# Interface mutations in a minibinder designed against PdxH

The starting design was a helical minibinder of 65 residues, modelled with its second and third helices and their connecting loop against pyridoxine/pyridoxamine 5'-phosphate oxidase (PdxH) from Pseudomonadota. All structures and effects on binding described here came from computational prediction, not from experiment.

Target sequence: MTTMTLSEIANRLKKIDFCMLATKTETGAISHRPMSNNGDVEYDGDSWFFSHDDTNKVADIRRDPRVTLSFTEPPSLLGKPGIFFSIEGRATIIRERTQFQEHWVDGLERWFTQGVDTPGLVLIKVHADRIQYWDGEENGIVKV

Starting binder sequence: RSMKESMEAYIASLEANFPLTESDKATLADFREAIEEGADGMSDETLWRALRAYGAIIKKAYKNQ

Predicted complex (target, then binder):
Amino acid sequence: MTTMTLSEIANRLKKIDFCMLATKTETGAISHRPMSNNGDVEYDGDSWFFSHDDTNKVADIRRDPRVTLSFTEPPSLLGKPGIFFSIEGRATIIRERTQFQEHWVDGLERWFTQGVDTPGLVLIKVHADRIQYWDGEENGIVKV
Amino acid sequence: RSMKESMEAYIASLEANFPLTESDKATLADFREAIEEGADGMSDETLWRALRAYGAIIKKAYKNQ
Repeated sequence: MTTMTLSEIANRLKKIDFCMLATKTETGAISHRPMSNNGDVEYDGDSWFFSHDDTNKVADIRRDPRVTLSFTEPPSLLGKPGIFFSIEGRATIIRERTQFQEHWVDGLERWFTQGVDTPGLVLIKVHADRIQYWDGEENGIVKV
Repeated sequence: RSMKESMEAYIASLEANFPLTESDKATLADFREAIEEGADGMSDETLWRALRAYGAIIKKAYKNQ
């Protein structure tokens, strides 16, 4: 069997501290920004990001929820290239306080000073539809 | 100079020295937004790494022109 399982993908994602989120702008360009990856949470096909509501990425998602997440594992100490993931998915903007409590990570108060009660706080859920990976000469597609 | 000021100077240098695509312009605007808001829980060190990686792609694309 040459295709990675979701569990194997989750194990590799634990070691990657950020991804690039690609969204479509109102002019049709594609914009990218880094998003923090919480390696303490086992990936299950959903990615979760806190954000301020008044950001370009949130406006872009409201216009078109189709997004891509790009993860890159750094090279090994011997210089072997790490795995690359491209996750095609759909984003949902969540404003429910109970969802904030469920997904909160200690230490986020540095950026979201009133915690789950921070004015303008939203939670971005990206549900993966399709995961591509490249791991040396191995590659594949996993439908979620 | 603070790390945030260094990131802003780096973005300005990319804008001044390279013929950026519309996607590059949008992406650098989003980096500026992330610098101001703290990148949704991302440390300045990690944000700086991501910005330098993106800038390296821009520089490499025009290195041999």

Binder helix 2 ran along a target strand, with S23, A26 and T27 hydrogen bonding to the stretch from target I30 to H32. Binder D30 formed a salt bridge with target R33, binder E33 lay against target T55 and N56, and binder E37 sat near target D54. In the loop, binder D40 paired with target K57. Binder F31, M42, T46, L47 and A50 covered a hydrophobic patch around target F18, M20 and P34, beside a salt bridge from binder R49 to target D17.

Each step mutated the reference, meaning the best design so far, and was compared with it.

## 1. S43Y

The loop mutation S43Y scored far below the starting design and was discarded. Serine had only grazed target W111, and the tyrosine variant could not be placed reliably on the target. The loop may have lacked room for a ring or needed serine to hold its shape.

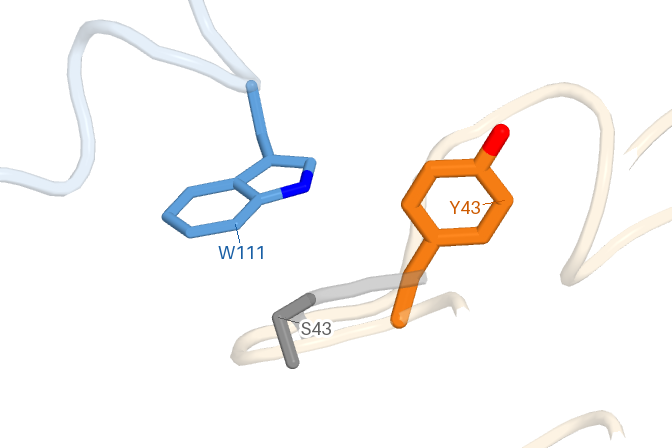
S43Y beside target W111, with the old side chain in gray, the new one in orange and the target residue in blue. Each close-up shows one of several predicted models, with close polar atoms joined by dashes; a bond that most other predictions lack is treated as absent in the text.

## 2. T46S

With T46S in helix 3, computed binding went down sharply. Threonine had rested on target F18, whereas the serine variant had no dependable bound position. Serine lacks threonine's methyl group, so a loss of nonpolar surface beside the hydrophobic patch was a plausible cause.

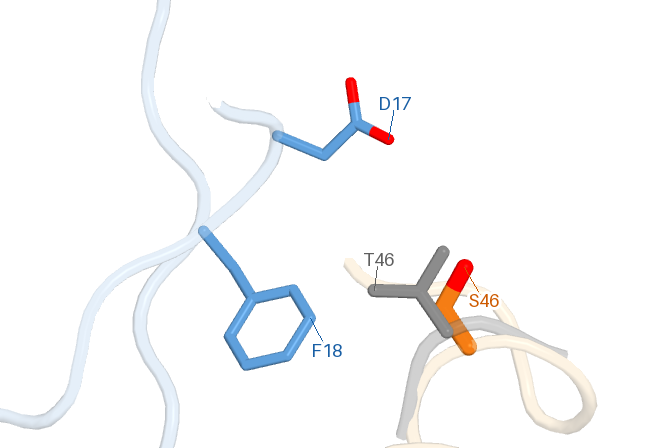
T46S with target D17 and F18.

## 3. E33W/G41W

The predicted effect of E33W/G41W was strongly negative. Binder E33 had contacted target T55 and hydrogen bonded to the backbone of target N56, while binder G41 had lightly brushed target S36, L108, W111 and F112. No trustworthy complex emerged with the two tryptophans. Either bulky ring might have disrupted the fit, and their effects could not be separated.

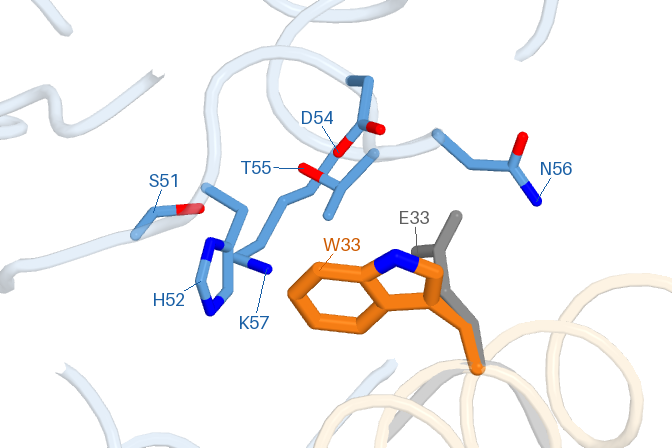
E33W laid onto the earlier design's pose, with target H52, D54, T55, N56 and K57.

## 4. E37R

E37R, in helix 2, scored far above the starting design and became the reference. Glutamate had held a negative charge close to target D54. Arginine formed a salt bridge with that aspartate, and also lay against and hydrogen bonded to target H52. Relief of charge repulsion probably contributed, perhaps helped by the new contacts.

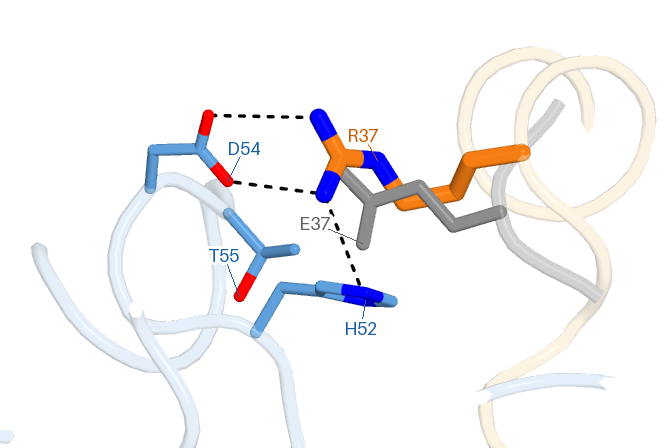
E37R among target H52, D54 and T55.

## 5. S23P/A26P

Computed binding fell steeply with S23P/A26P. Binder P23 lost serine's hydrogen bond to the backbone of target I30, although binder P26 kept the backbone bond to target S31 and contacted target T25. A hydrogen bond from binder T27 to target H32 also disappeared. Proline lacks an amide hydrogen, so either mutation may have distorted helix 2.

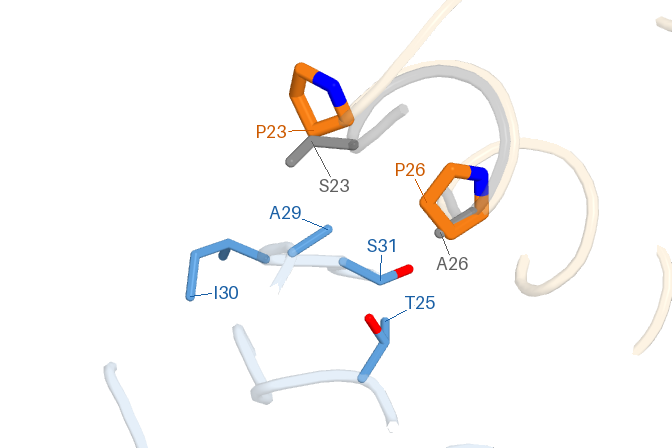
S23P and A26P with target T25, A29, I30 and S31.

## 6. D30N/R37K

D30N/R37K had a positive predicted effect, and both mutations were carried forward as the new reference. Binder N30 gave up the salt bridge to target R33 but still lay against that residue. It kept the hydrogen bonds to target S31 and N56, added one to the backbone of target H32, and removed a negative charge near target D60.

Binder K37 retained the salt bridge to target D54 and bonded to its backbone, while losing contact with target H52. Binder A26 and T27 lost hydrogen bonds to the target strand. An amide, able both to donate and to accept hydrogen bonds, may have suited position 30 better, but neither mutation was tested alone.

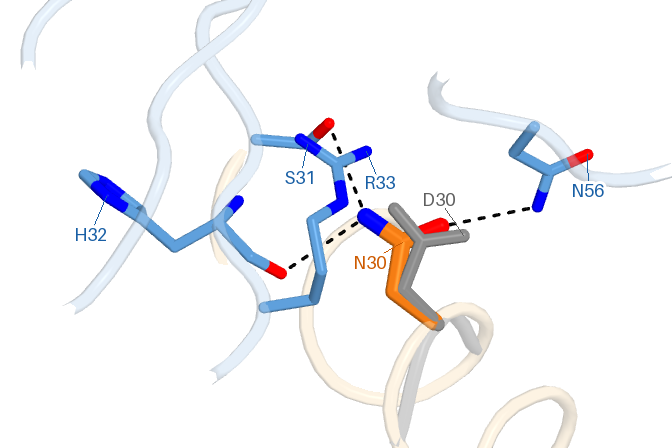
D30N among target S31, H32, R33 and N56.

## 7. S23D

S23D left computed binding essentially unchanged and was not adopted. Like serine, aspartate hydrogen bonded to the backbone of target I30, and it also packed against that residue. Elsewhere, binder A26 and D40 gained packing against target S31 and F112 respectively, while binder K37 lost its salt bridge. Either small polar residue appeared adequate at position 23.

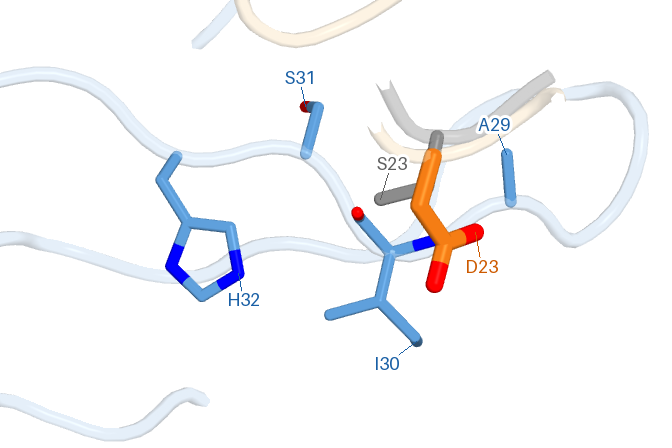
S23D beside target A29, I30, S31 and H32.

## 8. K37R/G41N

The K37R/G41N variant scored level with the reference, which was retained. Binder R37 kept the salt bridge to target D54 without lysine's backbone bond. Binder N41 went beyond glycine's faint contacts, hydrogen bonding to target S36 and resting on target L108 and W111. The mutations may each have been neutral, or they may have offset one another.

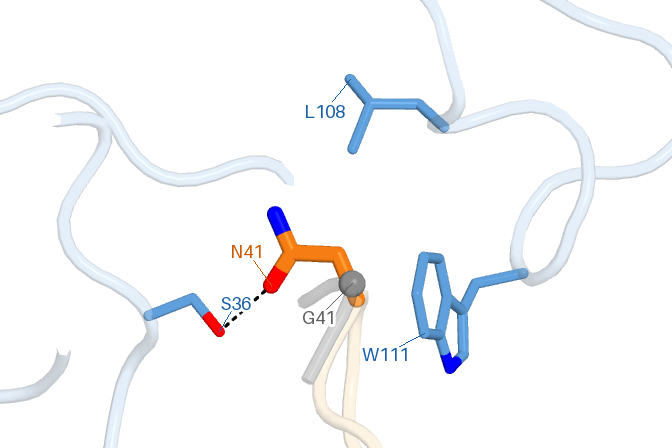
G41N with target S36, L108 and W111.

## 9. G41Y

With G41Y, computed binding went down. Where glycine had made little contact, tyrosine hydrogen bonded to target S36 and pressed against target F49, F50, L108, W111 and F112. Binder F31, however, lost its contact with target M20. Accommodating a ring, or giving up glycine's backbone freedom, may have cost more than the extra packing returned.

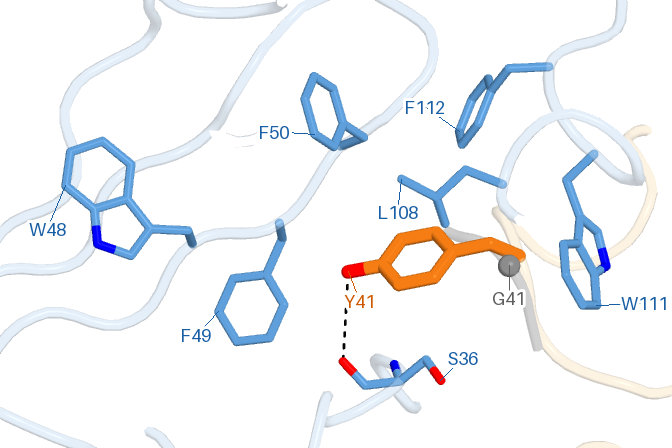
G41Y among target S36, W48, F49, F50, L108, W111 and F112.

## 10. K37H

The predicted effect of K37H was neutral, and lysine stayed. Histidine only skimmed target H52 and D54, losing lysine's salt bridge and hydrogen bond, while binder D40 gained contacts with target H52 and F112. Unless those gains compensated, this suggested that avoiding an acid at position 37 mattered more than forming a salt bridge.

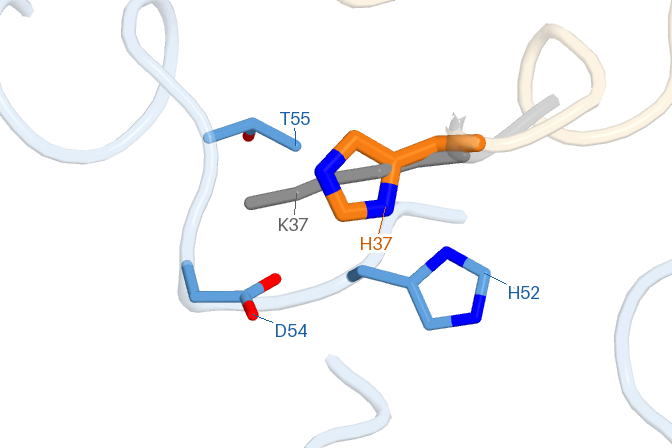
K37H near target H52, D54 and T55.

## 11. G41F

G41F scored below the reference. Unlike glycine, phenylalanine formed a backbone hydrogen bond with target S36 and packed against target F50, L108 and F112. Its similarity in outcome to G41Y pointed to aromatic bulk as the likely difficulty, rather than the tyrosine hydroxyl.

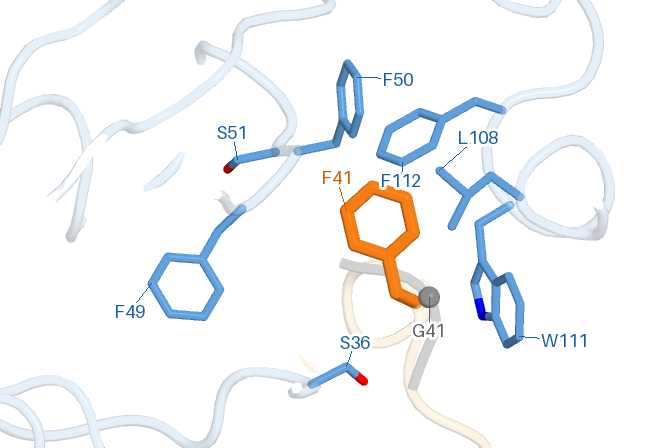
G41F with target S36, F50, L108, W111, F112 and neighbouring residues.

## 12. E33K

Computed binding went far down with E33K. Lysine made only glancing contact with target N56, losing glutamate's bond to that backbone and its packing against target T55. Binder K37 also lost both links to target D54, although binder D40 gained contact with target F112. Glutamate therefore seemed to anchor this part of helix 2, holding K37 in position as well.

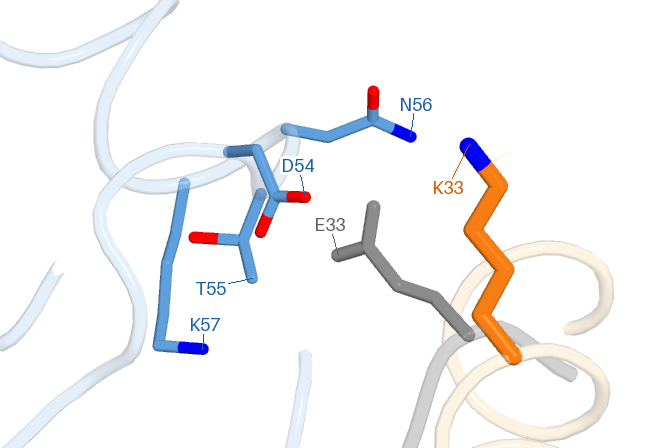
E33K beside target D54, T55, N56 and K57.

## 13. N30D/K37D

N30D/K37D had a large negative predicted effect. The reference had linked binder N30 to target S31, H32 and N56, and binder K37 to target D54, but the variant's placement was too uncertain to assign contacts. The two acids probably restored repulsion near target D60 and D54, though their separate contributions were unknown.

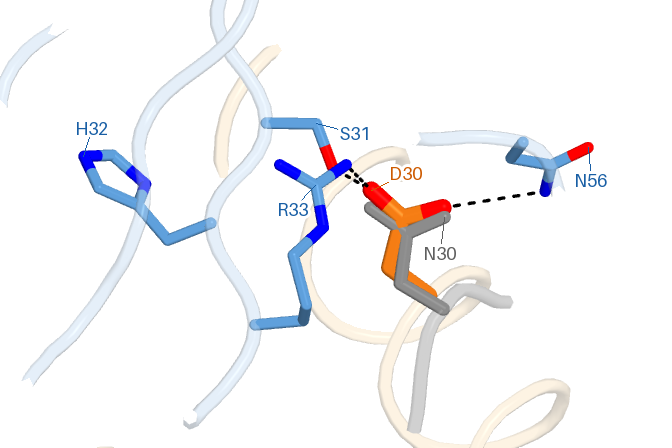
N30D with target S31, H32, R33 and N56.

## 14. T46K

T46K made no appreciable difference to computed binding and was not kept. Threonine's contact with target F18 gave way to packing against target D17, with hydrogen bonds to its backbone and to target S36. Threonine was thus replaceable, and lysine's long chain and polar contacts may have supplied compensation that serine could not.

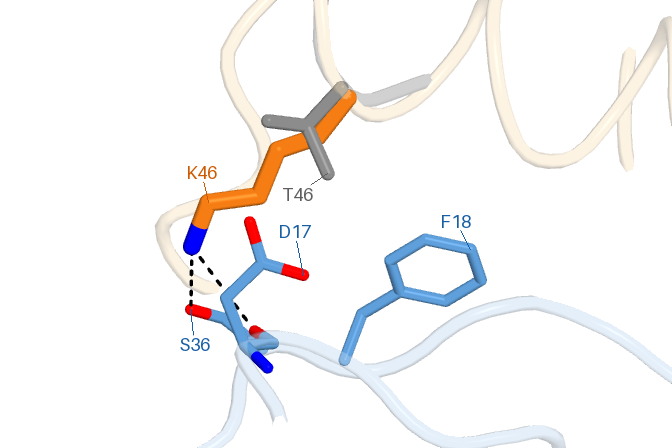
T46K among target D17, F18 and S36.

## 15. D40N

D40N scored about the same as the reference, so aspartate remained. In the reference, binder D40 lay against target F50, whereas asparagine lay against target F112. The negative charge appeared dispensable when a polar residue of similar size took its place.

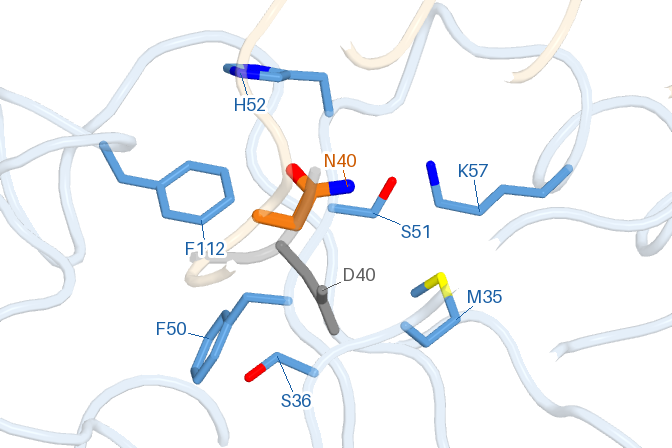
D40N with target F50, H52, K57, F112 and nearby residues.

## 16. D40K

For D40K, the predicted effect was strongly negative. Lysine exchanged the contact with target F50 for packing against target H52, W111 and F112, which did not itself explain the loss. Since asparagine had been tolerated, the cause was more likely lysine's length or its positive charge, possibly through proximity to target K57.

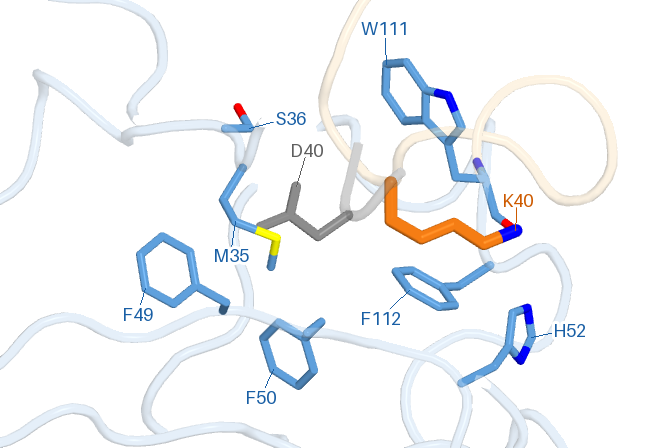
D40K with target F50, H52, W111, F112 and surrounding residues.

## 17. G41S/R49Y

Computed binding held steady with G41S/R49Y, and the reference stood. Binder S41 gained a backbone hydrogen bond to target S36 and leaned on target W111. Binder Y49 kept arginine's contact with target F18 but lost the salt bridge to target D17, and binder F31 no longer met target M20. Neither lost contact seemed essential in this combination.

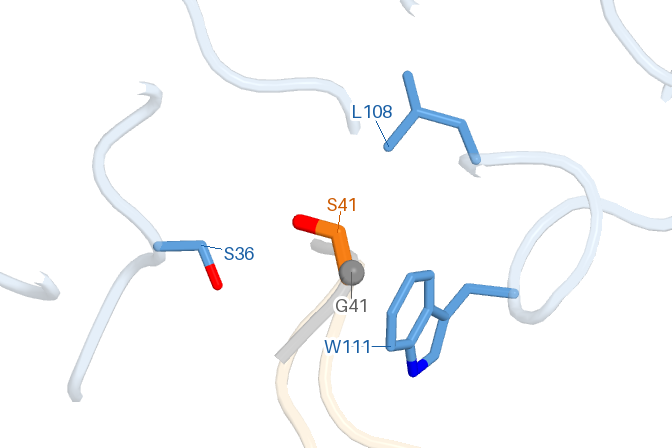
G41S beside target S36, L108 and W111.

## 18. A26G/E33F

A26G/E33F scored far below the reference. Binder A26 had lightly touched target T25 and S31, and binder E33 had engaged target T55 and N56, but neither replacement held a consistent contact. The binder shifted, and its N30 and K37 lost hydrogen bonds to target N56 and D54 respectively. Loss of the glutamate anchor would agree with step 12, although glycine could also have loosened the helix.

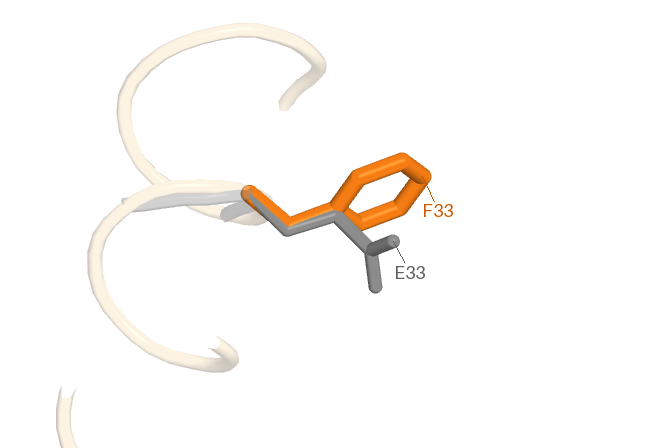
E33F with the old binder laid onto the new pose and no target residue near enough to be drawn.

## The resulting design and what the target favored

The best design was the reference established in step 6. It differed from the starting design by D30N/E37K and scored far above it, with a confidently predicted interface.

Final binder sequence: RSMKESMEAYIASLEANFPLTESDKATLANFREAIEKGADGMSDETLWRALRAYGAIIKKAYKNQ

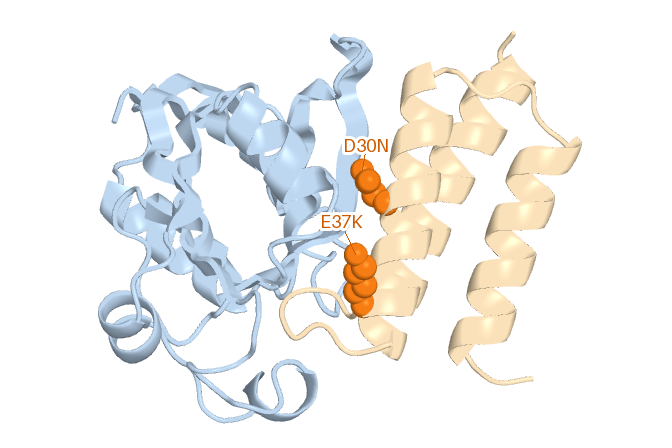
The whole final complex, with the target in pale blue, the binder in pale orange and the D30N and E37K side chains as orange spheres.

The predictions favored a polar face on helix 2 matched to the target's charges and backbone. Binder position 37 did best without an acid facing target D54: arginine gave a large gain over glutamate, and lysine and histidine appeared comparably suitable. Glutamate was preferred at binder position 33, against target T55 and N56. Asparagine at position 30 bridged the target strand and target N56, although its support came only from paired mutations. Serine or aspartate at position 23 could bond to the backbone of target I30.

Binder F31, M42, L47 and A50 supplied the nonpolar contact around target F18, M20 and P34, a role inferred from the structures because none was mutated. Beside them, binder position 46 accepted threonine or lysine, but not serine. In the binder loop, the predictions favored aspartate or asparagine at position 40 and glycine at 41, where serine and asparagine were tolerated in paired mutations. They disfavored lysine at 33 or 40, aromatic rings at 41, tyrosine at 43 and the proline pair in helix 2, even where these added contacts.